# Substitutions in a minibinder against a LytTR family regulator

The target is a LytTR family transcriptional regulator from Cetobacterium, possibly a single domain of it.

Target sequence: MIKIRVDIEEKLKILLEETLEYKFIEKEELEEEIFLIDISRENLLEKIKDSAKKNIPVIVLLGKENIREMRKLLKLEYIEDCVLRQDIFELEEAIEKILQNKKNYKEFYLNDTYQRGIVEISEVIYITYCRVSRKTEIHLFTDKIFTVKSSFSEVEEKIIKIKDFYKLDRGTIINISLIRSLDYKEERIIFKDETYIYTSKAKLKELEEKRLLSFGKIIL

The site spans two helical stretches and neighboring loops. It mixes hydrophobic residues (Leu12, Leu15, Leu16, Ile88, Phe89) with charged ones (Lys11, Glu18, Glu21, Arg85, Glu92, Glu96).

The binder, a 68-residue minibinder, starts as: MKEILKKMSTDQVRALAKAYMARTGIDFEDLVDRLGDDTLSDEERERATFALEILRARKEARKRERAQ

The two are predicted to dock like this:
């Protein structure tokens, strides 16, 4: 179920819940796909900028009296769309366009000292700081590694907002969609290409709850 | 009438909803206000309720199409 965080009037929220096939939430959970806010809300610009920094697309609802402000808002480049409150079909289309664009956001540009590449996000297995090389390594499917000039913290800021990237520890981010199995005996995460990394049993349990027990699986 | 709505596609119900709301002068913002107003006449309430039923039917049609 697609989650949309809302900062709108309660009556409107109820009507949207009755007429649209999304889950509307009021709390910031960082699992929401979209932030929907009414132009009349206090601290509008602060809230929009905060959401944009977290890579959560923003739609602003407005009335006919606010059409003049619509162009100004779109120029700020912090929002994806402005929609009139009266137009539920345009709102749904704006939401669906954003969701389609997220499915099409598929690639990194990686810039190493000696090579440049475009890789699909689905090829990235894990990202680690290598203490020996003192560089951030991007580990790709079939045992390929890019070493990037960006610090681990800079890479983390860009990557952690992408679906299925999970911070394992201070120097490791993994793509949980590529986990094949969790090995409690050897205390390791085994990926779909048979590579692995070590972690604690506590982290293995945390990953099991997040990845392997999630909705949509046949349990054997 | 509800039986017909259950058989319509998402696009068909969307077109019906747009046509009904245009003919009656009801928009989505007005619908919110009207449904919360205890002073509505029976006719006004019935029109708002039917507009909402058409929108719910679109939601249900979309669910069926995605499940297939």
């Amino acid at each position: 179920m697609i989650k949309i965080r809302v900062d709108i009037e309660e009556k409107l929220k109820i009507l949207l819940e009755e007429t649209l096939e999304y889950k509307f939430i009021e709390k910031e959970e960082l699992e929401e796909e979209i932030f929907l806010i009414d132009i009349s809300r206090e601290n509008l610009l602060e809230k929009i900028k905060d959401s944009a920094k977290k890579n959560i697309p923003v739609i602003v609802l407005l009335g006919k009296e606010n059409i003049r402000e619509m162009r100004k808002l779109l120029k700020l480049e912090y929002i994806e769309d402005c929609v009139l409150r009266q137009d539920i079909f345009e709102l749904e289309e704006a939401i669906e366009k954003i969701l389609q664009n997220k499915k099409n956001y598929k690639e990194f540009y990686l810039n190493d000292t000696y090579q440049r590449g475009i890789v699909e996000i689905s090829e990235v297995i894990y990202i680690t700081y290598c203490r020996v090389s003192r560089k951030t390594e991007i580990h790709l499917f079939t045992d390929k590694i890019f070493t990037v000039k960006s610090s681990f913290s800079e890479v983390e800021e860009k990557i952690i907002k992408i679906k299925d990237f999970y911070k394992l520890d201070r120097g490791t981010i993994i793509n949980i969609s590529l986990i094949r199995s969790l090995d409690y005996k050897e205390e390791r995460i085994i990926f779909k290409d048979e590579t692995y990394i070590y972690t604690s049993k506590a982290k293995l349990k945390e990953l099991e709850e997040k990845r392997l027990l999630s909705f949509g699986k046949i349990i054997l | 009438m509800k039986e017909i709505l259950k058989k319509m596609s998402t696009d068909q119900v969307r077109a019906l909803a747009k046509a009904y709301m245009a003919r009656t002068g009801i928009d989505f913002e007005d619908l919110v206000d009207r449904l919360g107003d205890d002073t509505l006449s029976d006719e006004e309430r019935e029109r708002a309720t039917f507009a909402l039923e058409i929108l719910r039917a679109r939601k249900e049609a979309r669910k069926r199409e995605r499940a297939q």

Every structure and outcome here is computed, not measured in an assay. All substitutions are in the binder, and each mutant is built on and compared with the current lead, initially the starting design.

## Alanine 17 to isoleucine, phenylalanine 28 to tryptophan

What do larger side chains in helices 2 and 3 do?

Result: Predicted binding is about the same, and neither substitution is kept. Ile17 meets target Phe89, as alanine does. Phe28 lies against target Leu12, Leu15, Leu16, Gln86 and Ile88, whereas Trp28 retains only Gln86 and loses the backbone hydrogen bond to it. These losses leave the even outcome unexplained.

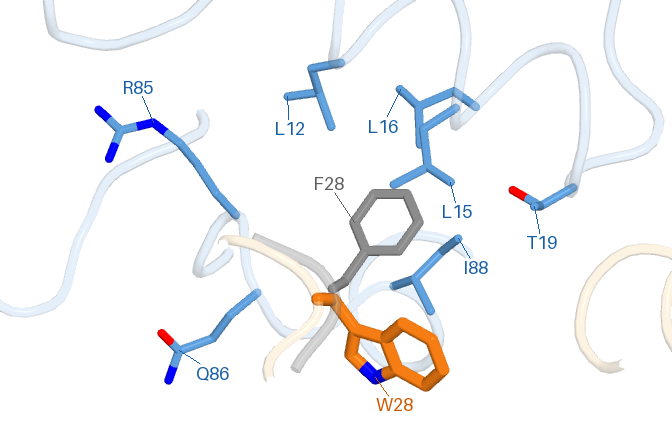
Phenylalanine 28 to tryptophan near target Leu12, Leu15, Leu16 and Gln86, with the old side chain gray, the new one orange and target residues blue. Dashes in these pictures mark polar contacts in a single prediction; the discussion ignores those that don't recur across predictions.

## Phenylalanine 28 to leucine

Does this position need an aromatic ring?

Result: Predicted binding holds level, so the lead stays. Leu28 gives up target Leu16, adds Arg85 and preserves the other contacts, including the backbone bond to Gln86. A smaller hydrophobic group apparently suffices.

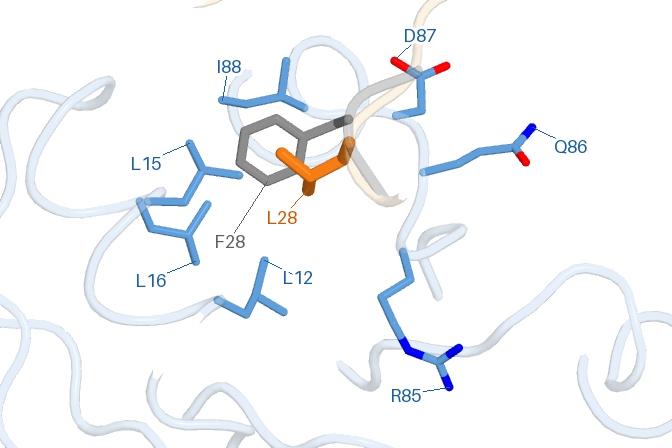
Phenylalanine 28 to leucine, with target Leu12, Leu15, Leu16, Arg85, Gln86 and Ile88.

## Arginine 62 to methionine

What happens when helix 4 gives up this positive charge?

Result: There is no clear predicted change, and arginine stays. Arg62 forms salt bridges with target Glu92 and Glu96, while neutral Met62 only grazes Glu21 and Glu92. Such bridges may be worth little when water competes for the charges.

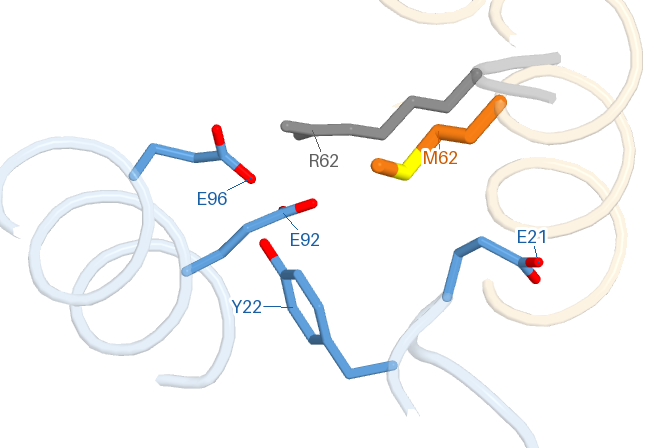
Arginine 62 to methionine, with target Glu21, Glu92 and Glu96.

## Arginine 62 to isoleucine

And with a branched side chain there?

Result: Predicted binding is again comparable, and the lead is unchanged. Ile62 loses both bridges and rests against target Glu21. As in the methionine mutant, binder Arg66 trades its Glu21 salt bridge for a hydrogen bond to that residue's backbone.

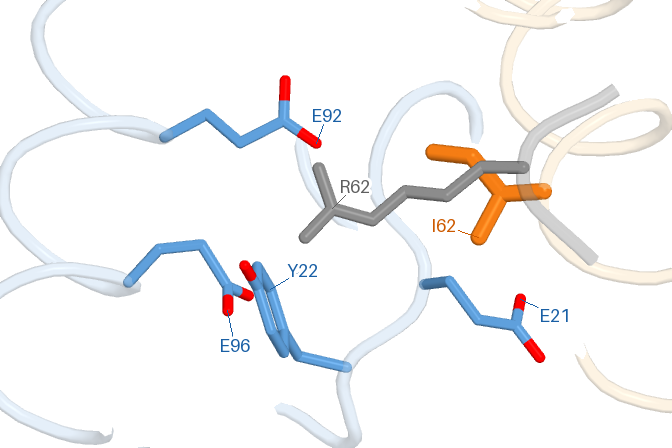
Arginine 62 to isoleucine, with target Glu21, Glu92 and Glu96.

## Phenylalanine 28 to tyrosine

What does a hydroxyl on the ring do?

Result: The mutant is expected to bind about as well, and is set aside. Tyr28 keeps phenylalanine's contacts and adds hydrogen bonds to target Thr19 and the backbone of Leu15 and Leu16. These may merely repay the cost of stripping water from the hydroxyl.

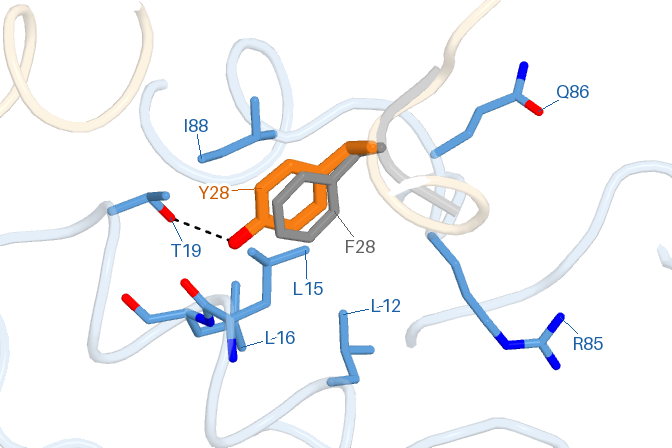
Phenylalanine 28 to tyrosine, with target Leu15, Leu16, Thr19 and Gln86.

## Lysine 63 to arginine

Does the kind of positive charge matter here in helix 4?

Result: Predicted binding is essentially unchanged, so lysine remains. Both residues touch target Glu21, and arginine adds a salt bridge to it, apparently of little value.

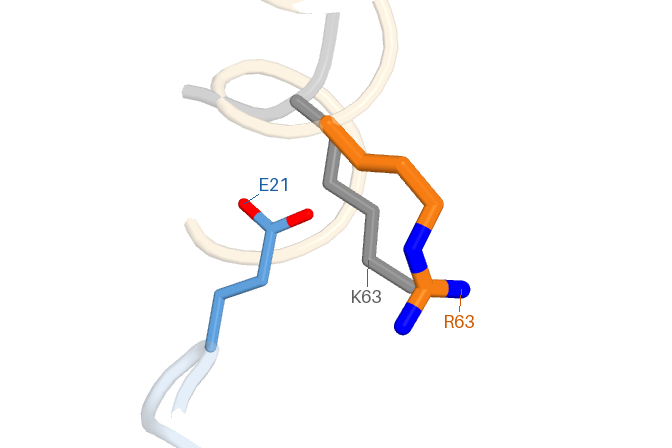
Lysine 63 to arginine, with target Glu21.

## Arginine 56 to lysine, arginine 62 to methionine

What if helix 4 loses two arginines together?

Result: The pair is neutral for predicted binding and is dropped. Lys56 touches target Glu18 without arginine's salt bridge, and Met62 again lacks the bridges to Glu92 and Glu96. These charge pairs seem dispensable in this design.

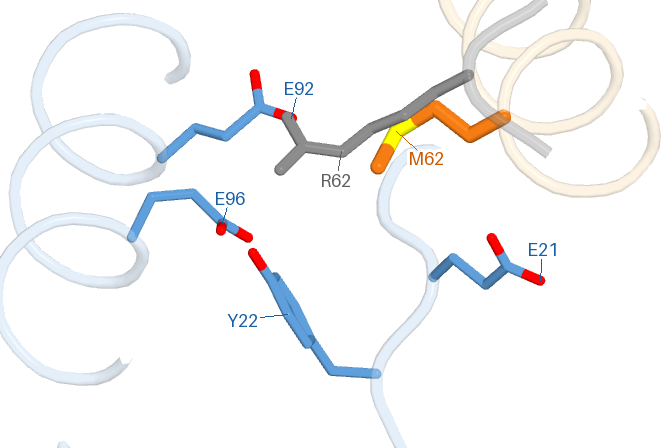
Arginine 62 to methionine, with target Glu21, Glu92 and Glu96.

## Valine 32 to glutamine, arginine 66 to lysine

How does a polar residue in helix 3 fare alongside a lysine in helix 4?

Result: Predicted binding stays similar, and neither is adopted. Val32 sits against target Leu15, which polar Gln32 only brushes. Lys66, still positive, preserves the salt bridges to target Glu21 and Glu96.

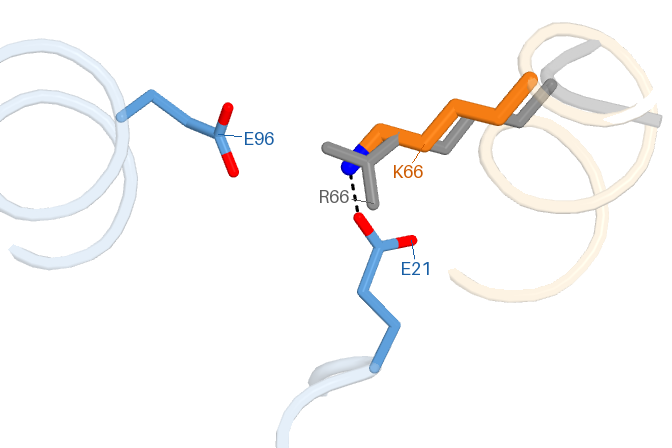
Arginine 66 to lysine, with target Glu21 and Glu96.

## Leucine 55 to isoleucine

What comes of moving a branch point in helix 4?

Result: No real gain or loss is predicted, and leucine stays. Leu55 touches target Thr19 and Phe89, but Ile55 reaches only Thr19. Binder Leu31 also loses target Leu15, and binder Arg66 its Glu96 bridge, at no evident cost.

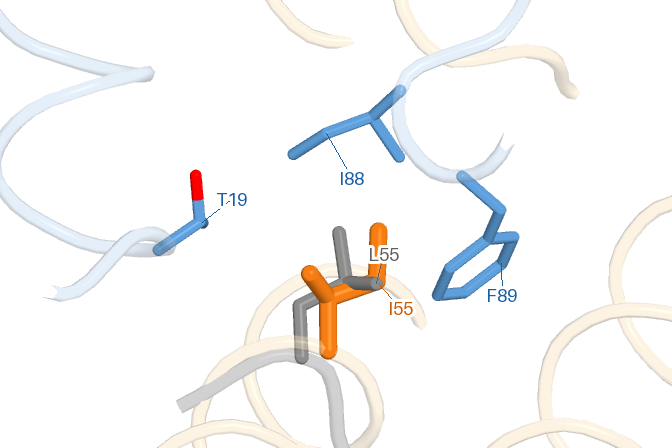
Leucine 55 to isoleucine, with target Thr19, Ile88 and Phe89.

## Alanine 17 to glutamine, leucine 55 to isoleucine

What if that isoleucine comes with a glutamine in helix 2?

Result: Predicted binding is weaker, and the mutant is discarded. Both original residues touch target Phe89, but the mutant cannot be placed reliably. Since Ile55 alone is tolerated, suspicion falls on Gln17 or the combination; a polar amide may suit the aromatic surface poorly.

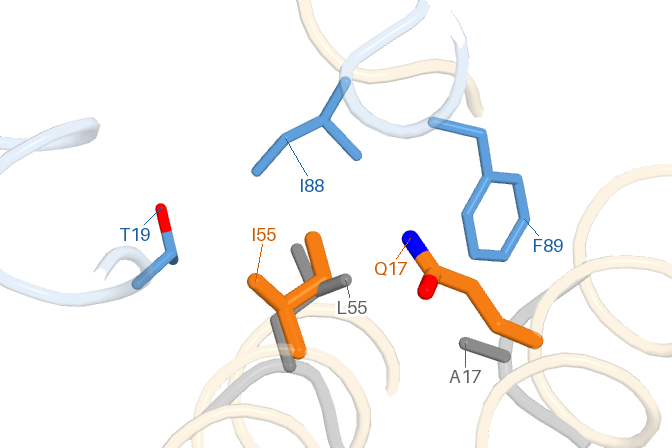
Leucine 55 to isoleucine and alanine 17 to glutamine, with target Thr19, Ile88 and Phe89.

## Aspartate 27 to asparagine, arginine 62 to proline

What follows from an amide in the loop and a proline in helix 4?

Result: This is a predicted loss, so the lead stands. In the lead, Asp27 touches target Gln86 and Arg62 bridges two glutamates; the mutant's position is uncertain. Methionine and isoleucine are tolerated at 62, so helix disruption by proline is likelier than lost charge, though Asn27 may contribute.

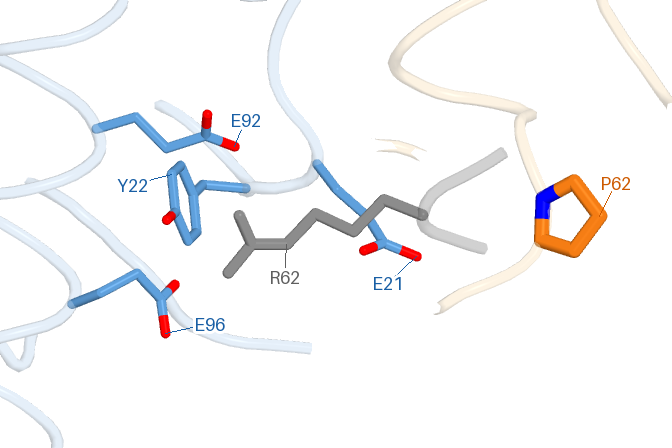
Arginine 62 to proline, laid onto the earlier design's pose, with target Glu21, Glu92 and Glu96.

## Valine 32 to isoleucine

What does one more carbon do in helix 3?

Result: Predicted binding hardly moves, and valine remains. Ile32 keeps target Leu15 and also reaches Lys11, but the extra contact brings no apparent benefit.

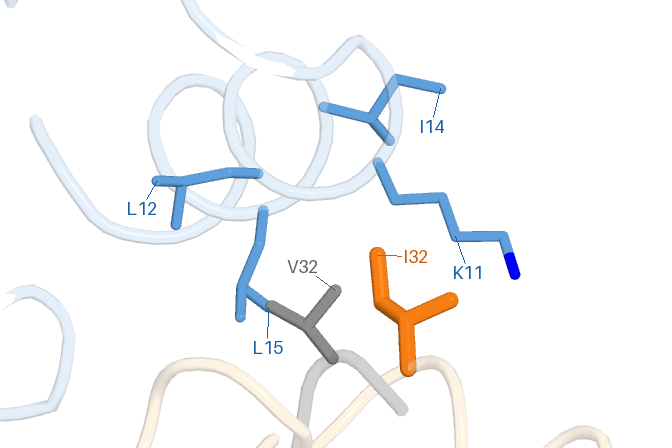
Valine 32 to isoleucine, with target Lys11, Leu12 and Leu15.

## Arginine 58 to tyrosine

What happens when a ring replaces this charge in helix 4?

Result: Predicted binding is much stronger, and this mutant becomes the current lead. Arg58 touches target Phe89 and forms a salt bridge with Glu92. Tyr58 lies against both and hydrogen-bonds to Glu92. Its rigid ring plausibly covers Phe89 better while the hydroxyl still satisfies the acid.

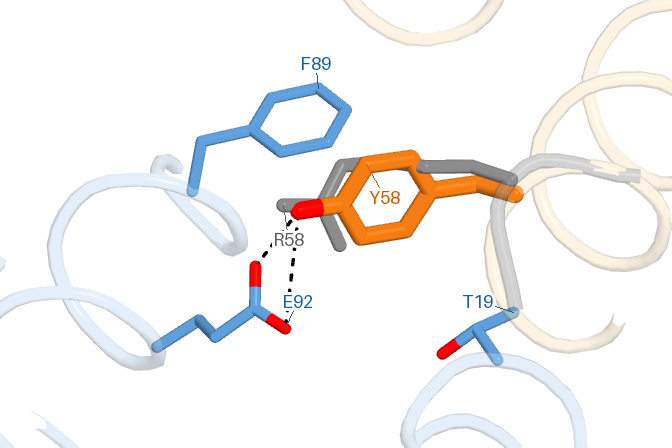
Arginine 58 to tyrosine, with target Thr19, Phe89 and Glu92.

## Leucine 55 to tyrosine, arginine 56 to histidine

How do two more rings fare in the same helix?

Result: The mutant is expected to be a far weaker binder, and is rejected. In the lead, Leu55 touches target Thr19 and Phe89, and Arg56 bridges to Glu18. No dependable arrangement emerges for the mutant. Tyr55 may crowd its neighbors, but its effect cannot be separated from that of His56.

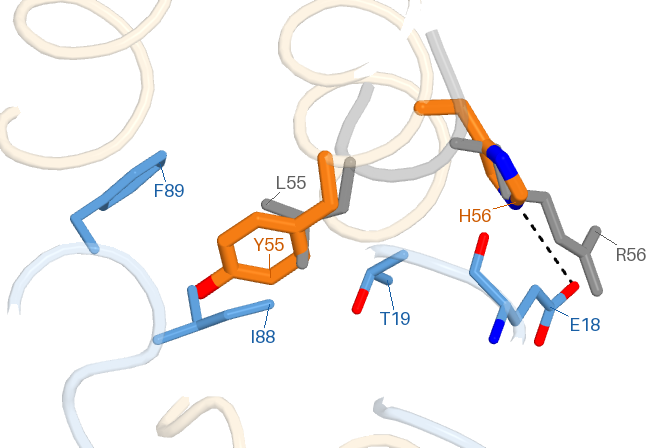
Leucine 55 to tyrosine and arginine 56 to histidine, with target Glu18, Thr19 and Phe89.

## Lysine 18 to leucine, valine 32 to alanine

What about a hydrophobic residue in helix 2 with a smaller one in helix 3?

Result: A large gain is predicted, and both substitutions join Tyr58 in the current lead. Leu18 touches target Phe89 as lysine does, but without a charge beside the ring. Val32, by now touching target Lys11, Leu12 and Leu15, gives way to an alanine that keeps the first two. Better hydrophobic cover or a closer fit could be responsible; neither substitution is tested alone.

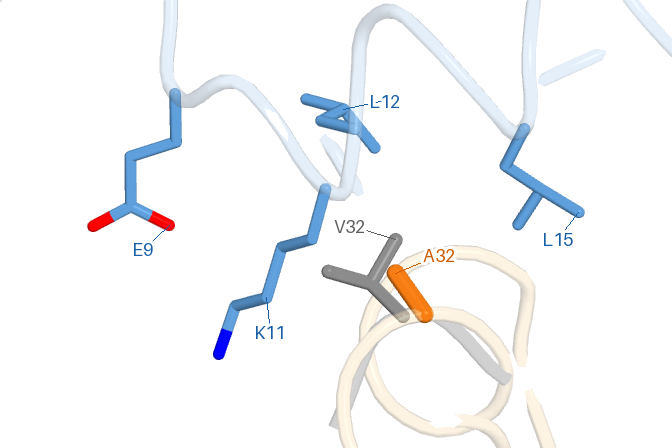
Valine 32 to alanine, with target Lys11, Leu12 and Leu15.

## Lysine 59 to asparagine

Can a short amide stand in for this helix 4 lysine?

Result: Predicted binding is much weaker, so lysine stays. Lys59 runs along target Thr19, Leu20 and Glu21 and hydrogen-bonds to the backbone of Glu17. Asn59 bonds to the Glu18 backbone instead and loses Glu21, while binder Leu55 loses target Phe89. Lysine's reach and charge probably suit the end of this acidic target helix.

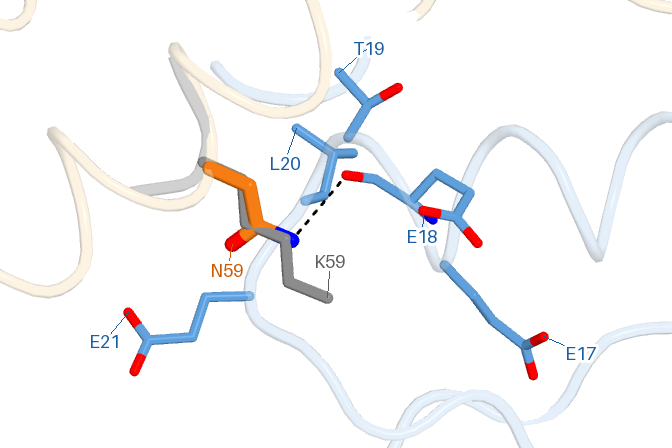
Lysine 59 to asparagine, with target Glu17, Glu18, Thr19, Leu20 and Glu21.

## Aspartate 27 to glutamine, leucine 55 to threonine

What do a longer loop side chain and a small polar one in helix 4 do?

Result: The predicted loss is large, and neither is carried forward. Gln27 only skims target Gln86, which Asp27 rests against, and binder Glu29 loses its bridge to target Arg85. Thr55 keeps target Thr19 but loses Phe89. So does the tolerated Ile55, which suggests that threonine's polarity or the loop substitution matters more than that contact.

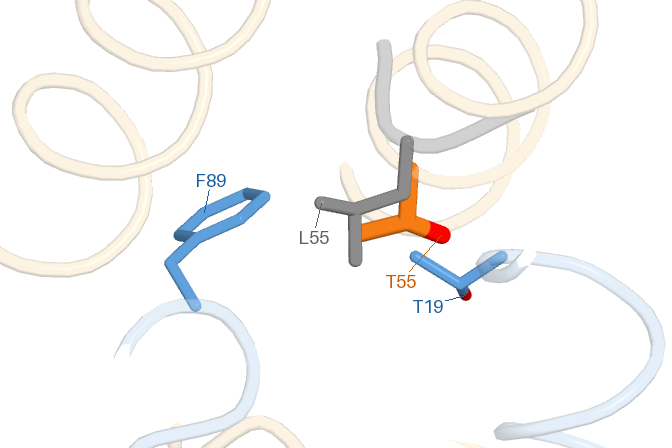
Leucine 55 to threonine, with target Thr19 and Phe89.

## What this target wants from a binder

The best design carries arginine 58 to tyrosine, lysine 18 to leucine and valine 32 to alanine. Its interface is modelled with confidence, and predicted binding is far stronger than at the start.

Final sequence: MKEILKKMSTDQVRALALAYMARTGIDFEDLADRLGDDTLSDEERERATFALEILRAYKEARKRERAQ

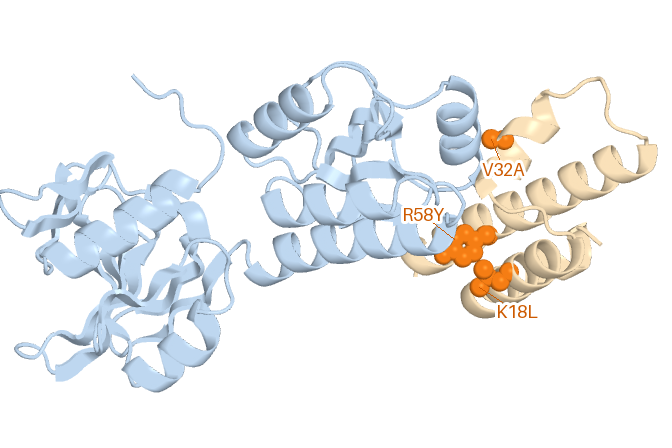
The final complex, with the target pale blue, the binder pale orange and side chains that differ from the start as orange spheres.

The predictions favor hydrophobic cover around target Phe89, supplied by binder Ala17, Leu18, Leu55 and Tyr58, whose hydroxyl also bonds to target Glu92. Binder position 28 covers the target's leucine patch with phenylalanine, leucine or tyrosine, and a small alanine at 32 works in company with Leu18. At 59, the long, positive lysine is favored over asparagine. Salt bridges from binder positions 56, 62 and 63 appear to matter little.

Besides asparagine at 59, the predictions argue against four pairs in the binder: Gln17 with Ile55, Asn27 with Pro62, Tyr55 with His56, and Gln27 with Thr55. The cautious choice is to keep Asp27, a leucine-sized hydrophobic residue at 55 and an unbroken helix 4.